# Nanobody substitutions against a crocus lectin

The target is the bulb-type lectin domain of mannose-specific lectin 3 from Crocus vernus.

Target sequence: RNVLFSSQVMYDNAQLATRDYSLVMRDDCNLVLTKGSKTNIVWESGTSGRGQHCFMRLGHSGELDITDDRLNTVFVSNTVGQEGDYVLILQINGQAVVYGPAVWST

Starting nanobody, numbered sequentially rather than by an antibody scheme: EVQLVESGGGLVQPGGSLTLSCAASGSISNFILLAWYRQAPGKKRELVAGIFNDGRLYYADSVKGRFTISRDNAKNSVYLQMNSLRAEDTAVYYCAVLLDSPPPIAHWGQGTLVTVSS

Backbone model:
Amino acid sequence: RNVLFSSQVMYDNAQLATRDYSLVMRDDCNLVLTKGSKTNIVWESGTSGRGQHCFMRLGHSGELDITDDRLNTVFVSNTVGQEGDYVLILQINGQAVVYGPAVWST
Amino acid sequence: EVQLVESGGGLVQPGGSLTLSCAASGSISNFILLAWYRQAPGKKRELVAGIFNDGRLYYADSVKGRFTISRDNAKNSVYLQMNSLRAEDTAVYYCAVLLDSPPPIAHWGQGTLVTVSS
């Protein structure tokens, strides 16, 4: 699975993955993108140790944030778009990208 | 504006049971997390149990199998059933809701005291 929809939450070492890329919401509160192995970090939120049982969510304004188990915000993407439905995709080129808002549906 | 009011706290003997209730005034339909926290004297507030907006439940290891979180949408309420209570469960229990907004906004109740003592 390489997709996270708005309102969905990642926690407890949940991951998105494609090819040899993995985006993990680690239980040390760090959101980490790796290639090939867990030790080859190509991007991280830099929030290791800032809280416990952290969860990451994608909001309906396109903001990606990480919250600890005391409800403190430890990371924000600072990206605010129009209210709507968004999707986070871990792409085959290894980029994790937020797309949206949705402009057409059946 | 959301307001949370806890009730059901009190004094109970070890091994006893207690049900905490949290009534919300105002809409919580856009919640990320509905939760119960507790704070014992001299300790940091800790998450005890939660309901995420996808329906998944969380329990702290110290309460698994003894506590049950639930909600009643019609009554706009959240509950914590506490069974097999122990002295270490003594704390002020807080109801909390984390609402989906940029950034997310947490609302807290005033707390209800639970004392487990013989």

All structures and binding outcomes here are computed predictions, not laboratory measurements.

## Trial 1: P104R

Problem: Pro104, in the binder's CDR3 loop, rests against target Asp65. What does arginine do there?

Solution: Predicted binding is about unchanged, and the starting design stays. Arg104 forms a salt bridge with target Asp65 but also approaches target Arg57, so attraction and repulsion may cancel.

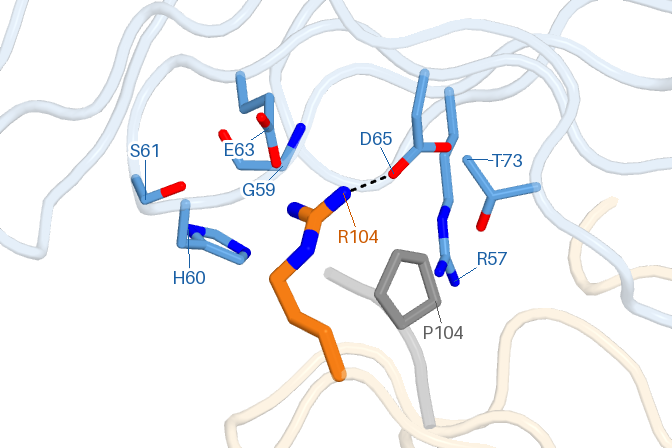
P104R near target Arg57, Glu63 and Asp65, with the old side chain gray, the new one orange and target residues blue. Only one of the repeated predictions is pictured each time, with dashes for its possible hydrogen bonds; only those that persist from model to model count as bonds in the text.

## Trial 2: P102N

Problem: Binder Pro102, in CDR3, only grazes target Ser61 and Glu63. How does asparagine compare?

Solution: The design is predicted to bind far more tightly and becomes the best design so far. Asn102 lies against target His60 and Ser61 and hydrogen-bonds to the His60 backbone. A short polar side chain probably suits this loop because it can engage exposed backbone groups, as proline's ring cannot.

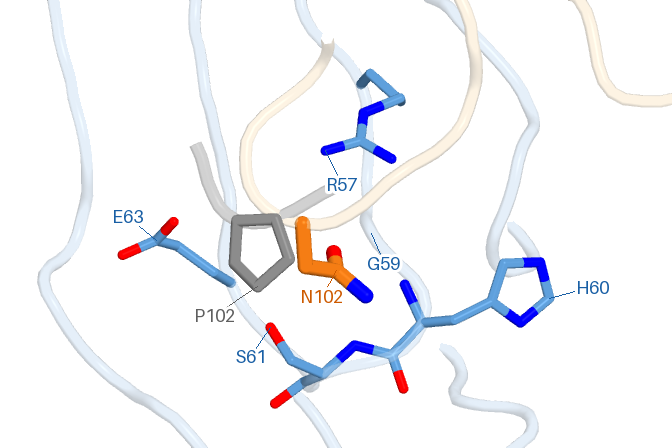
P102N beside target His60, Ser61 and Glu63.

## Trial 3: P104G

Problem: With Asn102 in place, binder Pro104 contacts target Arg57 and Asp65. What follows from substituting glycine?

Solution: The calculation disfavors it, so proline stays. Gly104 only brushes target Arg57. Removing the ring sacrifices contact and probably loosens CDR3, making the bound shape costlier to adopt.

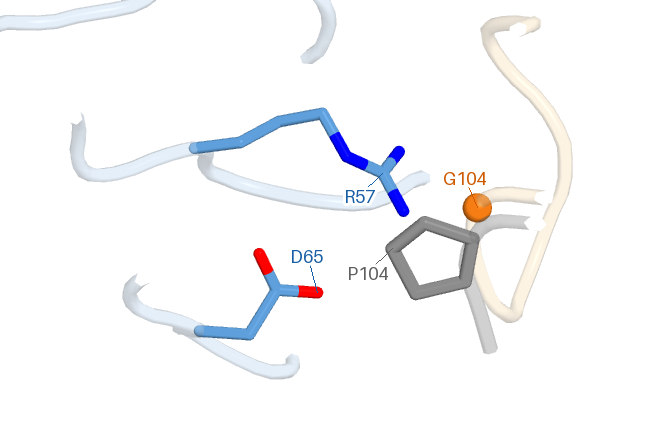
P104G with target Arg57 and Asp65.

## Trial 4: Y58V

Problem: Tyr58, in the binder's CDR2, leans on target His53. How does valine fare?

Solution: This variant is less likely to bind, by the model, and is set aside. Val58 still touches target His53, but a small branched side chain may cover the histidine less well than an aromatic ring. Binder Arg56 also loses its hydrogen bond to target Tyr11.

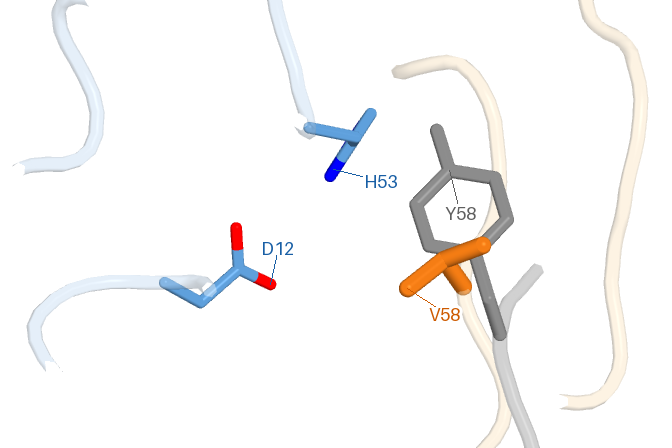
Y58V near target Asp12 and His53.

## Trial 5: N102D

Problem: Binder Asn102 contacts target His60 and Ser61, bonding to the His60 backbone. What happens with aspartate, similar in shape but negatively charged?

Solution: The calculation has no clear preference, and asparagine stays. Asp102 hydrogen-bonds to the backbone of target His60 and Ser61 and forms a salt bridge with target Arg57. It also sits near target Asp65, whose like charge may offset those gains.

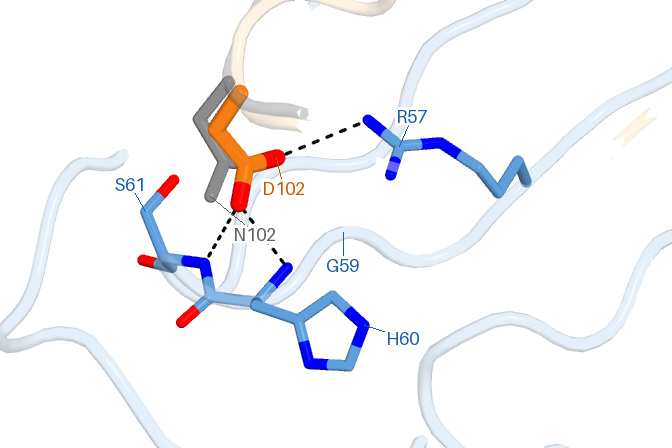
N102D among target Arg57, Gly59, His60 and Ser61.

## Trial 6: S101Q

Problem: Binder Ser101, in CDR3, hydrogen-bonds to target Arg57 through its own backbone. What is the effect of glutamine?

Solution: Modelled binding holds about level, and the substitution is not kept. Gln101 makes the same bond, plausibly because that bond does not use the side chain. Binder Asn102 loses its bond to target His60 without evident cost, so that bond alone may not explain asparagine's value.

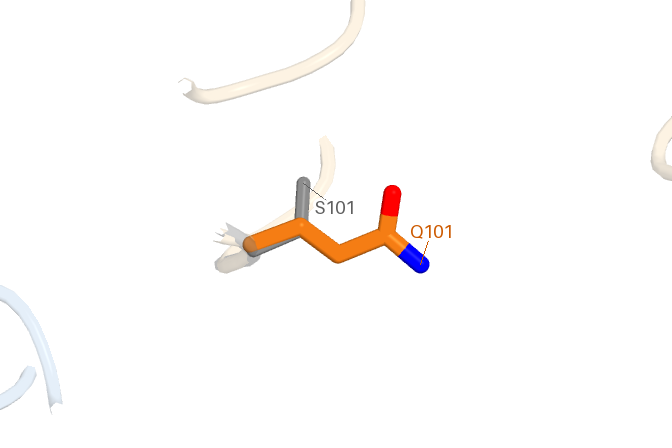
S101Q, with no target residue near enough to be drawn.

## Trial 7: N53Y

Problem: Binder Asn53, in CDR2, hydrogen-bonds to the backbone of target Ser7, which lies in a strand. How does tyrosine compare?

Solution: It is predicted to bind far more weakly and is discarded. Tyr53 instead contacts target Gln8 and Val9, bonding to the Val9 backbone, while binder Tyr37 loses packing against target Asp69 and Leu71. The bulky ring may both forfeit the Ser7 anchor and shift the binder.

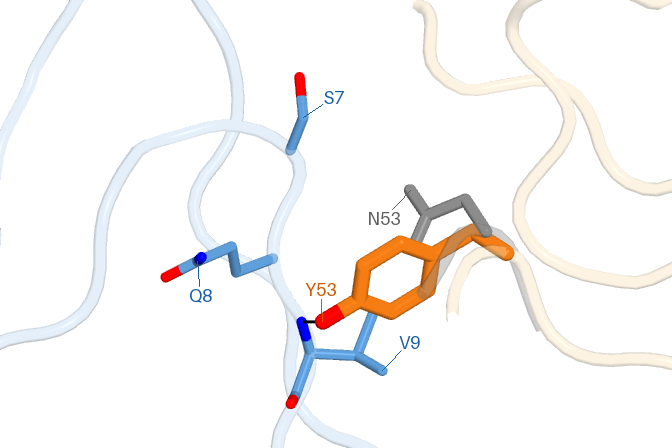
N53Y alongside target Ser7, Gln8 and Val9.

## Trial 8: N53T

Problem: What if binder Asn53, with its bond to the target Ser7 backbone, becomes the small, polar threonine?

Solution: The calculation strongly disfavors this too, and Asn53 stays. Thr53 touches target Ser7 without the backbone bond, and binder Asp100 loses its own hydrogen bond to Ser7. Since both a large and a small replacement fare poorly, asparagine's particular reach and amide geometry probably matter.

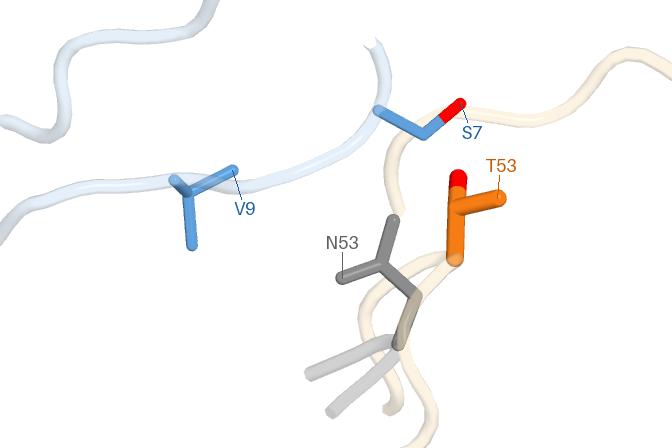
N53T with target Ser7 and Val9.

## Trial 9: L57T/S101T

Problem: Binder Leu57, in CDR2, has no consistent target contact, while binder Ser101 bonds through its backbone to target Arg57. What happens when both become threonine?

Solution: The result is more likely to bind, by the model, and becomes the best design so far. Binder Thr57 still lacks a consistent contact, and Thr101 keeps the backbone bond. The contacts do not explain the gain, and neither substitution can be credited alone.

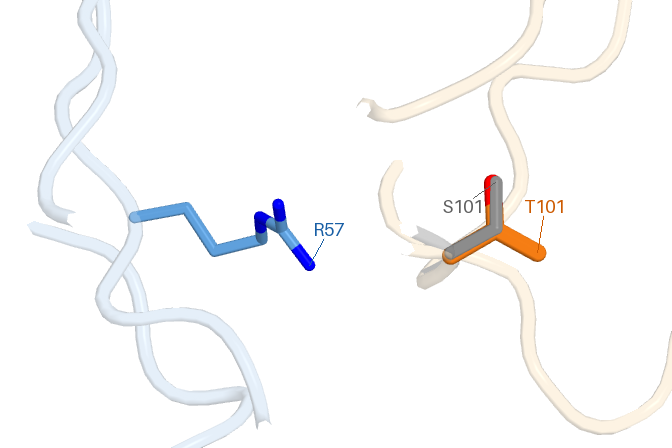
S101T next to target Arg57.

## Trial 10: N102P

Problem: Binder Asn102 still engages target His60 and Ser61. With both threonines carried forward, what does a return to proline do?

Solution: The reversion is predicted to bind more weakly and is dropped. Pro102 touches target Ser61 but gives up both the packing and the hydrogen bond at His60. This agrees with trial 2 and suggests that a close polar fit to this loop matters.

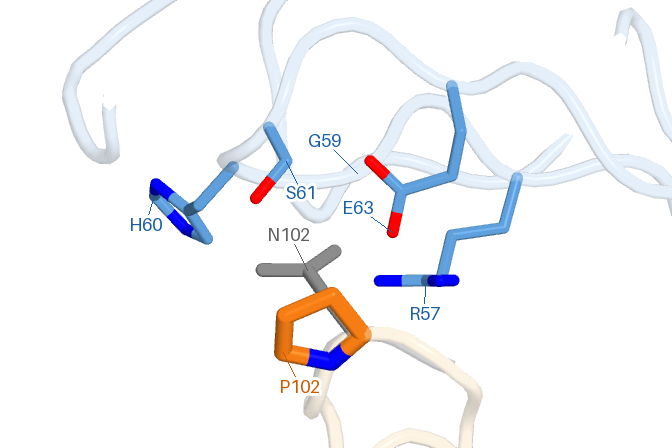
N102P near target Gly59, His60 and Ser61.

## Trial 11: P103W

Problem: Binder Pro103, in CDR3, makes no lasting contact with the target. How does tryptophan fare there?

Solution: By the model, this design is far less likely to bind, so proline stays. Trp103 merely skims target Glu63, and neighboring binder Asn102 loses its bond to target His60. Proline may shape the loop for its neighbors, or the large indole may be hard to accommodate.

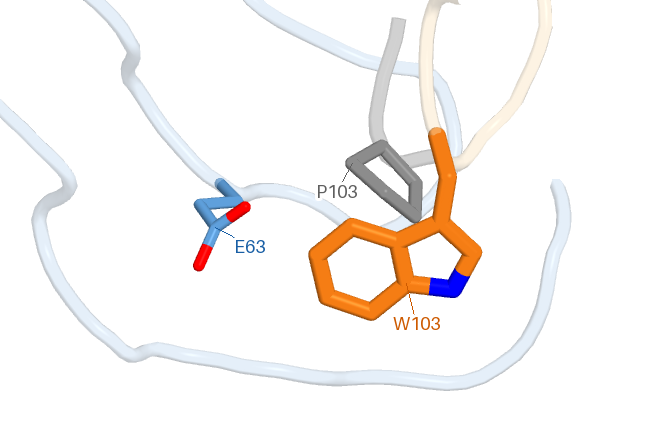
P103W with target Glu63.

## Trial 12: L98Y

Problem: Binder Leu98, in CDR3, sits against the hydrophobic target residues Phe55 and Leu71. What does tyrosine change?

Solution: Predicted binding hardly moves, and leucine is retained. Tyr98 preserves those contacts and adds a hydrogen bond to target Thr67. The site seems to have room for a ring, but the new bond may only repay the cost of taking the hydroxyl out of water.

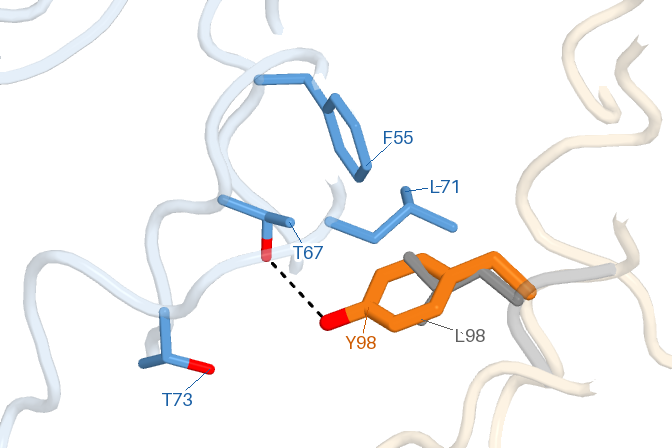
L98Y among target Phe55, Thr67 and Leu71.

## Trial 13: A96L

Problem: Binder Ala96, at the base of CDR3, lightly touches target Leu71. What is the effect of leucine?

Solution: Leucine is disfavored by the calculation and is not kept. Leu96 presses against target Leu71, but binder Leu98 loses its contact with that residue, and binder Asn102 loses its bond to target His60. The extra bulk probably displaces existing contacts.

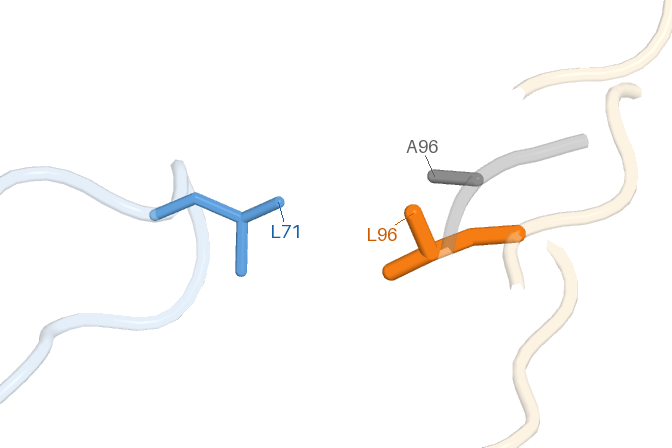
A96L beside target Leu71.

## Trial 14: F52Y

Problem: Binder Phe52, in CDR2, nestles against target Val9, Tyr11 and Phe55. How does tyrosine, with its added hydroxyl, compare?

Solution: The variant is predicted to bind more weakly, so phenylalanine stays. Tyr52 still contacts target Tyr11 and Phe55 but leaves Val9 and gains no hydrogen bond to the target. An unpartnered hydroxyl probably suits this largely nonpolar patch poorly.

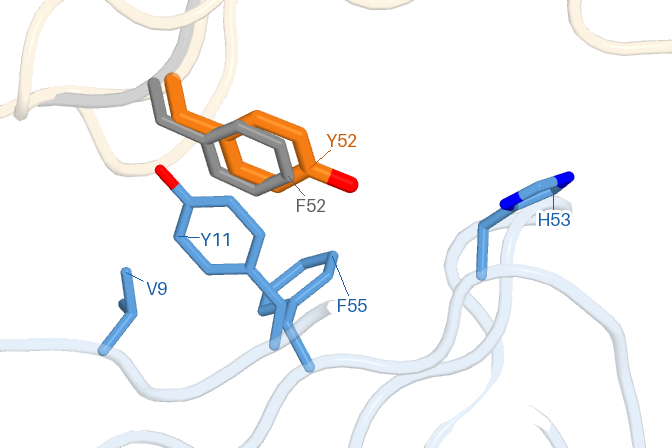
F52Y near target Val9, Tyr11 and Phe55.

## Trial 15: N102Y

Problem: Binder Asn102 lies on target His60 and Ser61 and bonds to the His60 backbone. What happens with tyrosine?

Solution: The model makes this design less likely to bind, and asparagine remains. Tyr102 reaches target Ser61, Glu63 and Val80 but no longer engages His60. It is probably too long to meet the backbone as asparagine and aspartate do.

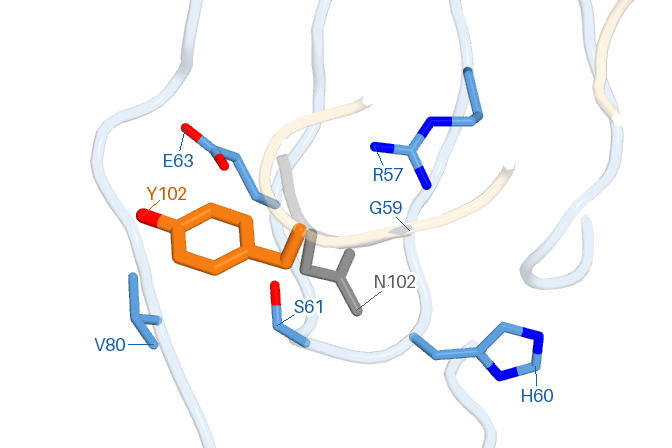
N102Y with target His60, Ser61, Glu63 and Val80.

## Trial 16: T101Q/P104N

Problem: Binder Thr101 bonds through its backbone to target Arg57, and binder Pro104 rests on target Arg57 and Asp65. How do glutamine at 101 and asparagine at 104 fare together?

Solution: The calculation disfavors the pair, and neither is kept. Gln101 retains the backbone bond, while Asn104 hydrogen-bonds to target Arg57 but leaves Asp65. Lost proline rigidity would fit trial 3, although losing Thr101 could also contribute.

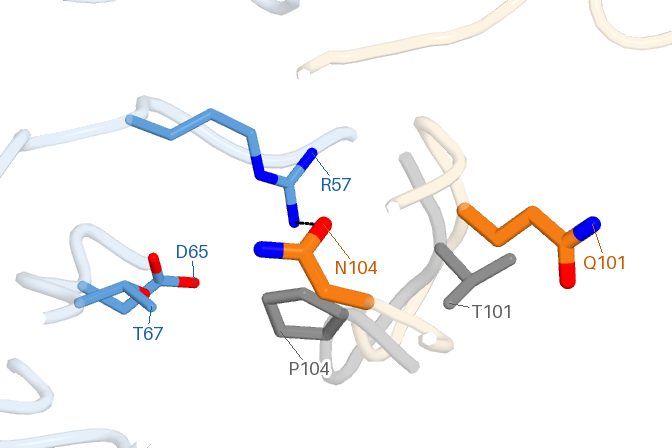
T101Q/P104N near target Arg57, Asp65 and Thr67.

## Trial 17: L33F

Problem: Binder Leu33, in CDR1, lies against target Phe55. What does phenylalanine do there?

Solution: It is slightly favored by the calculation and is kept. Phe33 makes only glancing contact with target Phe55 and Leu71, so the contacts offer no clear reason for the small gain.

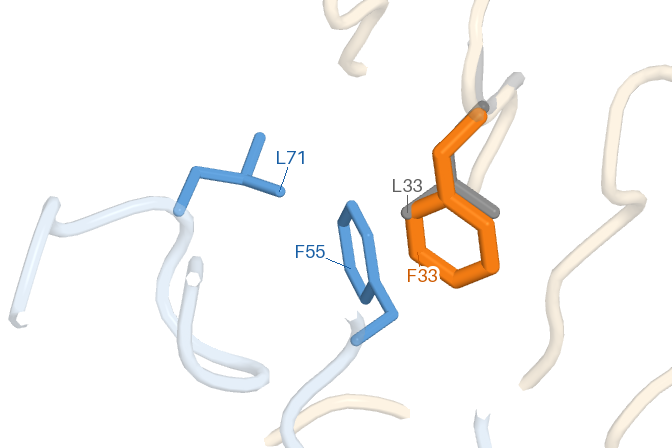
L33F with target Phe55 and Leu71.

## What this target wants from a binder

The best design overall carries L33F/L57T/S101T/P102N. It is predicted to bind far more tightly than the starting nanobody, and its interface is modelled with confidence.

Final sequence: EVQLVESGGGLVQPGGSLTLSCAASGSISNFIFLAWYRQAPGKKRELVAGIFNDGRTYYADSVKGRFTISRDNAKNSVYLQMNSLRAEDTAVYYCAVLLDTNPPIAHWGQGTLVTVSS

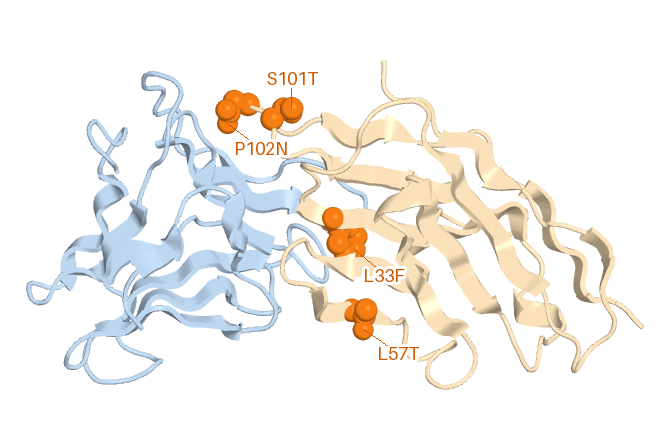
The final complex, with the target pale blue, the binder pale orange and the L33F/L57T/S101T/P102N side chains as orange spheres.

The predictions favor short polar side chains where the target offers its backbone: binder Asn53 at target Ser7, and binder Asn102 at target His60 and Ser61. Aspartate serves about equally at 102. Target Arg57 is held by a salt bridge from binder Asp100, a position never varied, and by the backbone of binder residue 101.

Around target Tyr11, Phe55 and Leu71, the modelled interface is largely hydrophobic. On the binder, the predictions favor phenylalanine over tyrosine at 52, accept leucine or tyrosine at 98, and slightly prefer phenylalanine at 33. Binder Ile32, Tyr37, Ala106 and Trp108 also cover this surface, though none is tested. Against target His53, tyrosine is preferred to valine at binder position 58. The binder's threonines at 57 and 101 are favored as a pair.

The predictions argue against replacing binder Asn53, adding bulk at binder positions 96, 102 or 103, or trading Pro104 for glycine. New charges near target Arg57 and Asp65 bring no predicted gain, probably because whatever attracts one repels the other.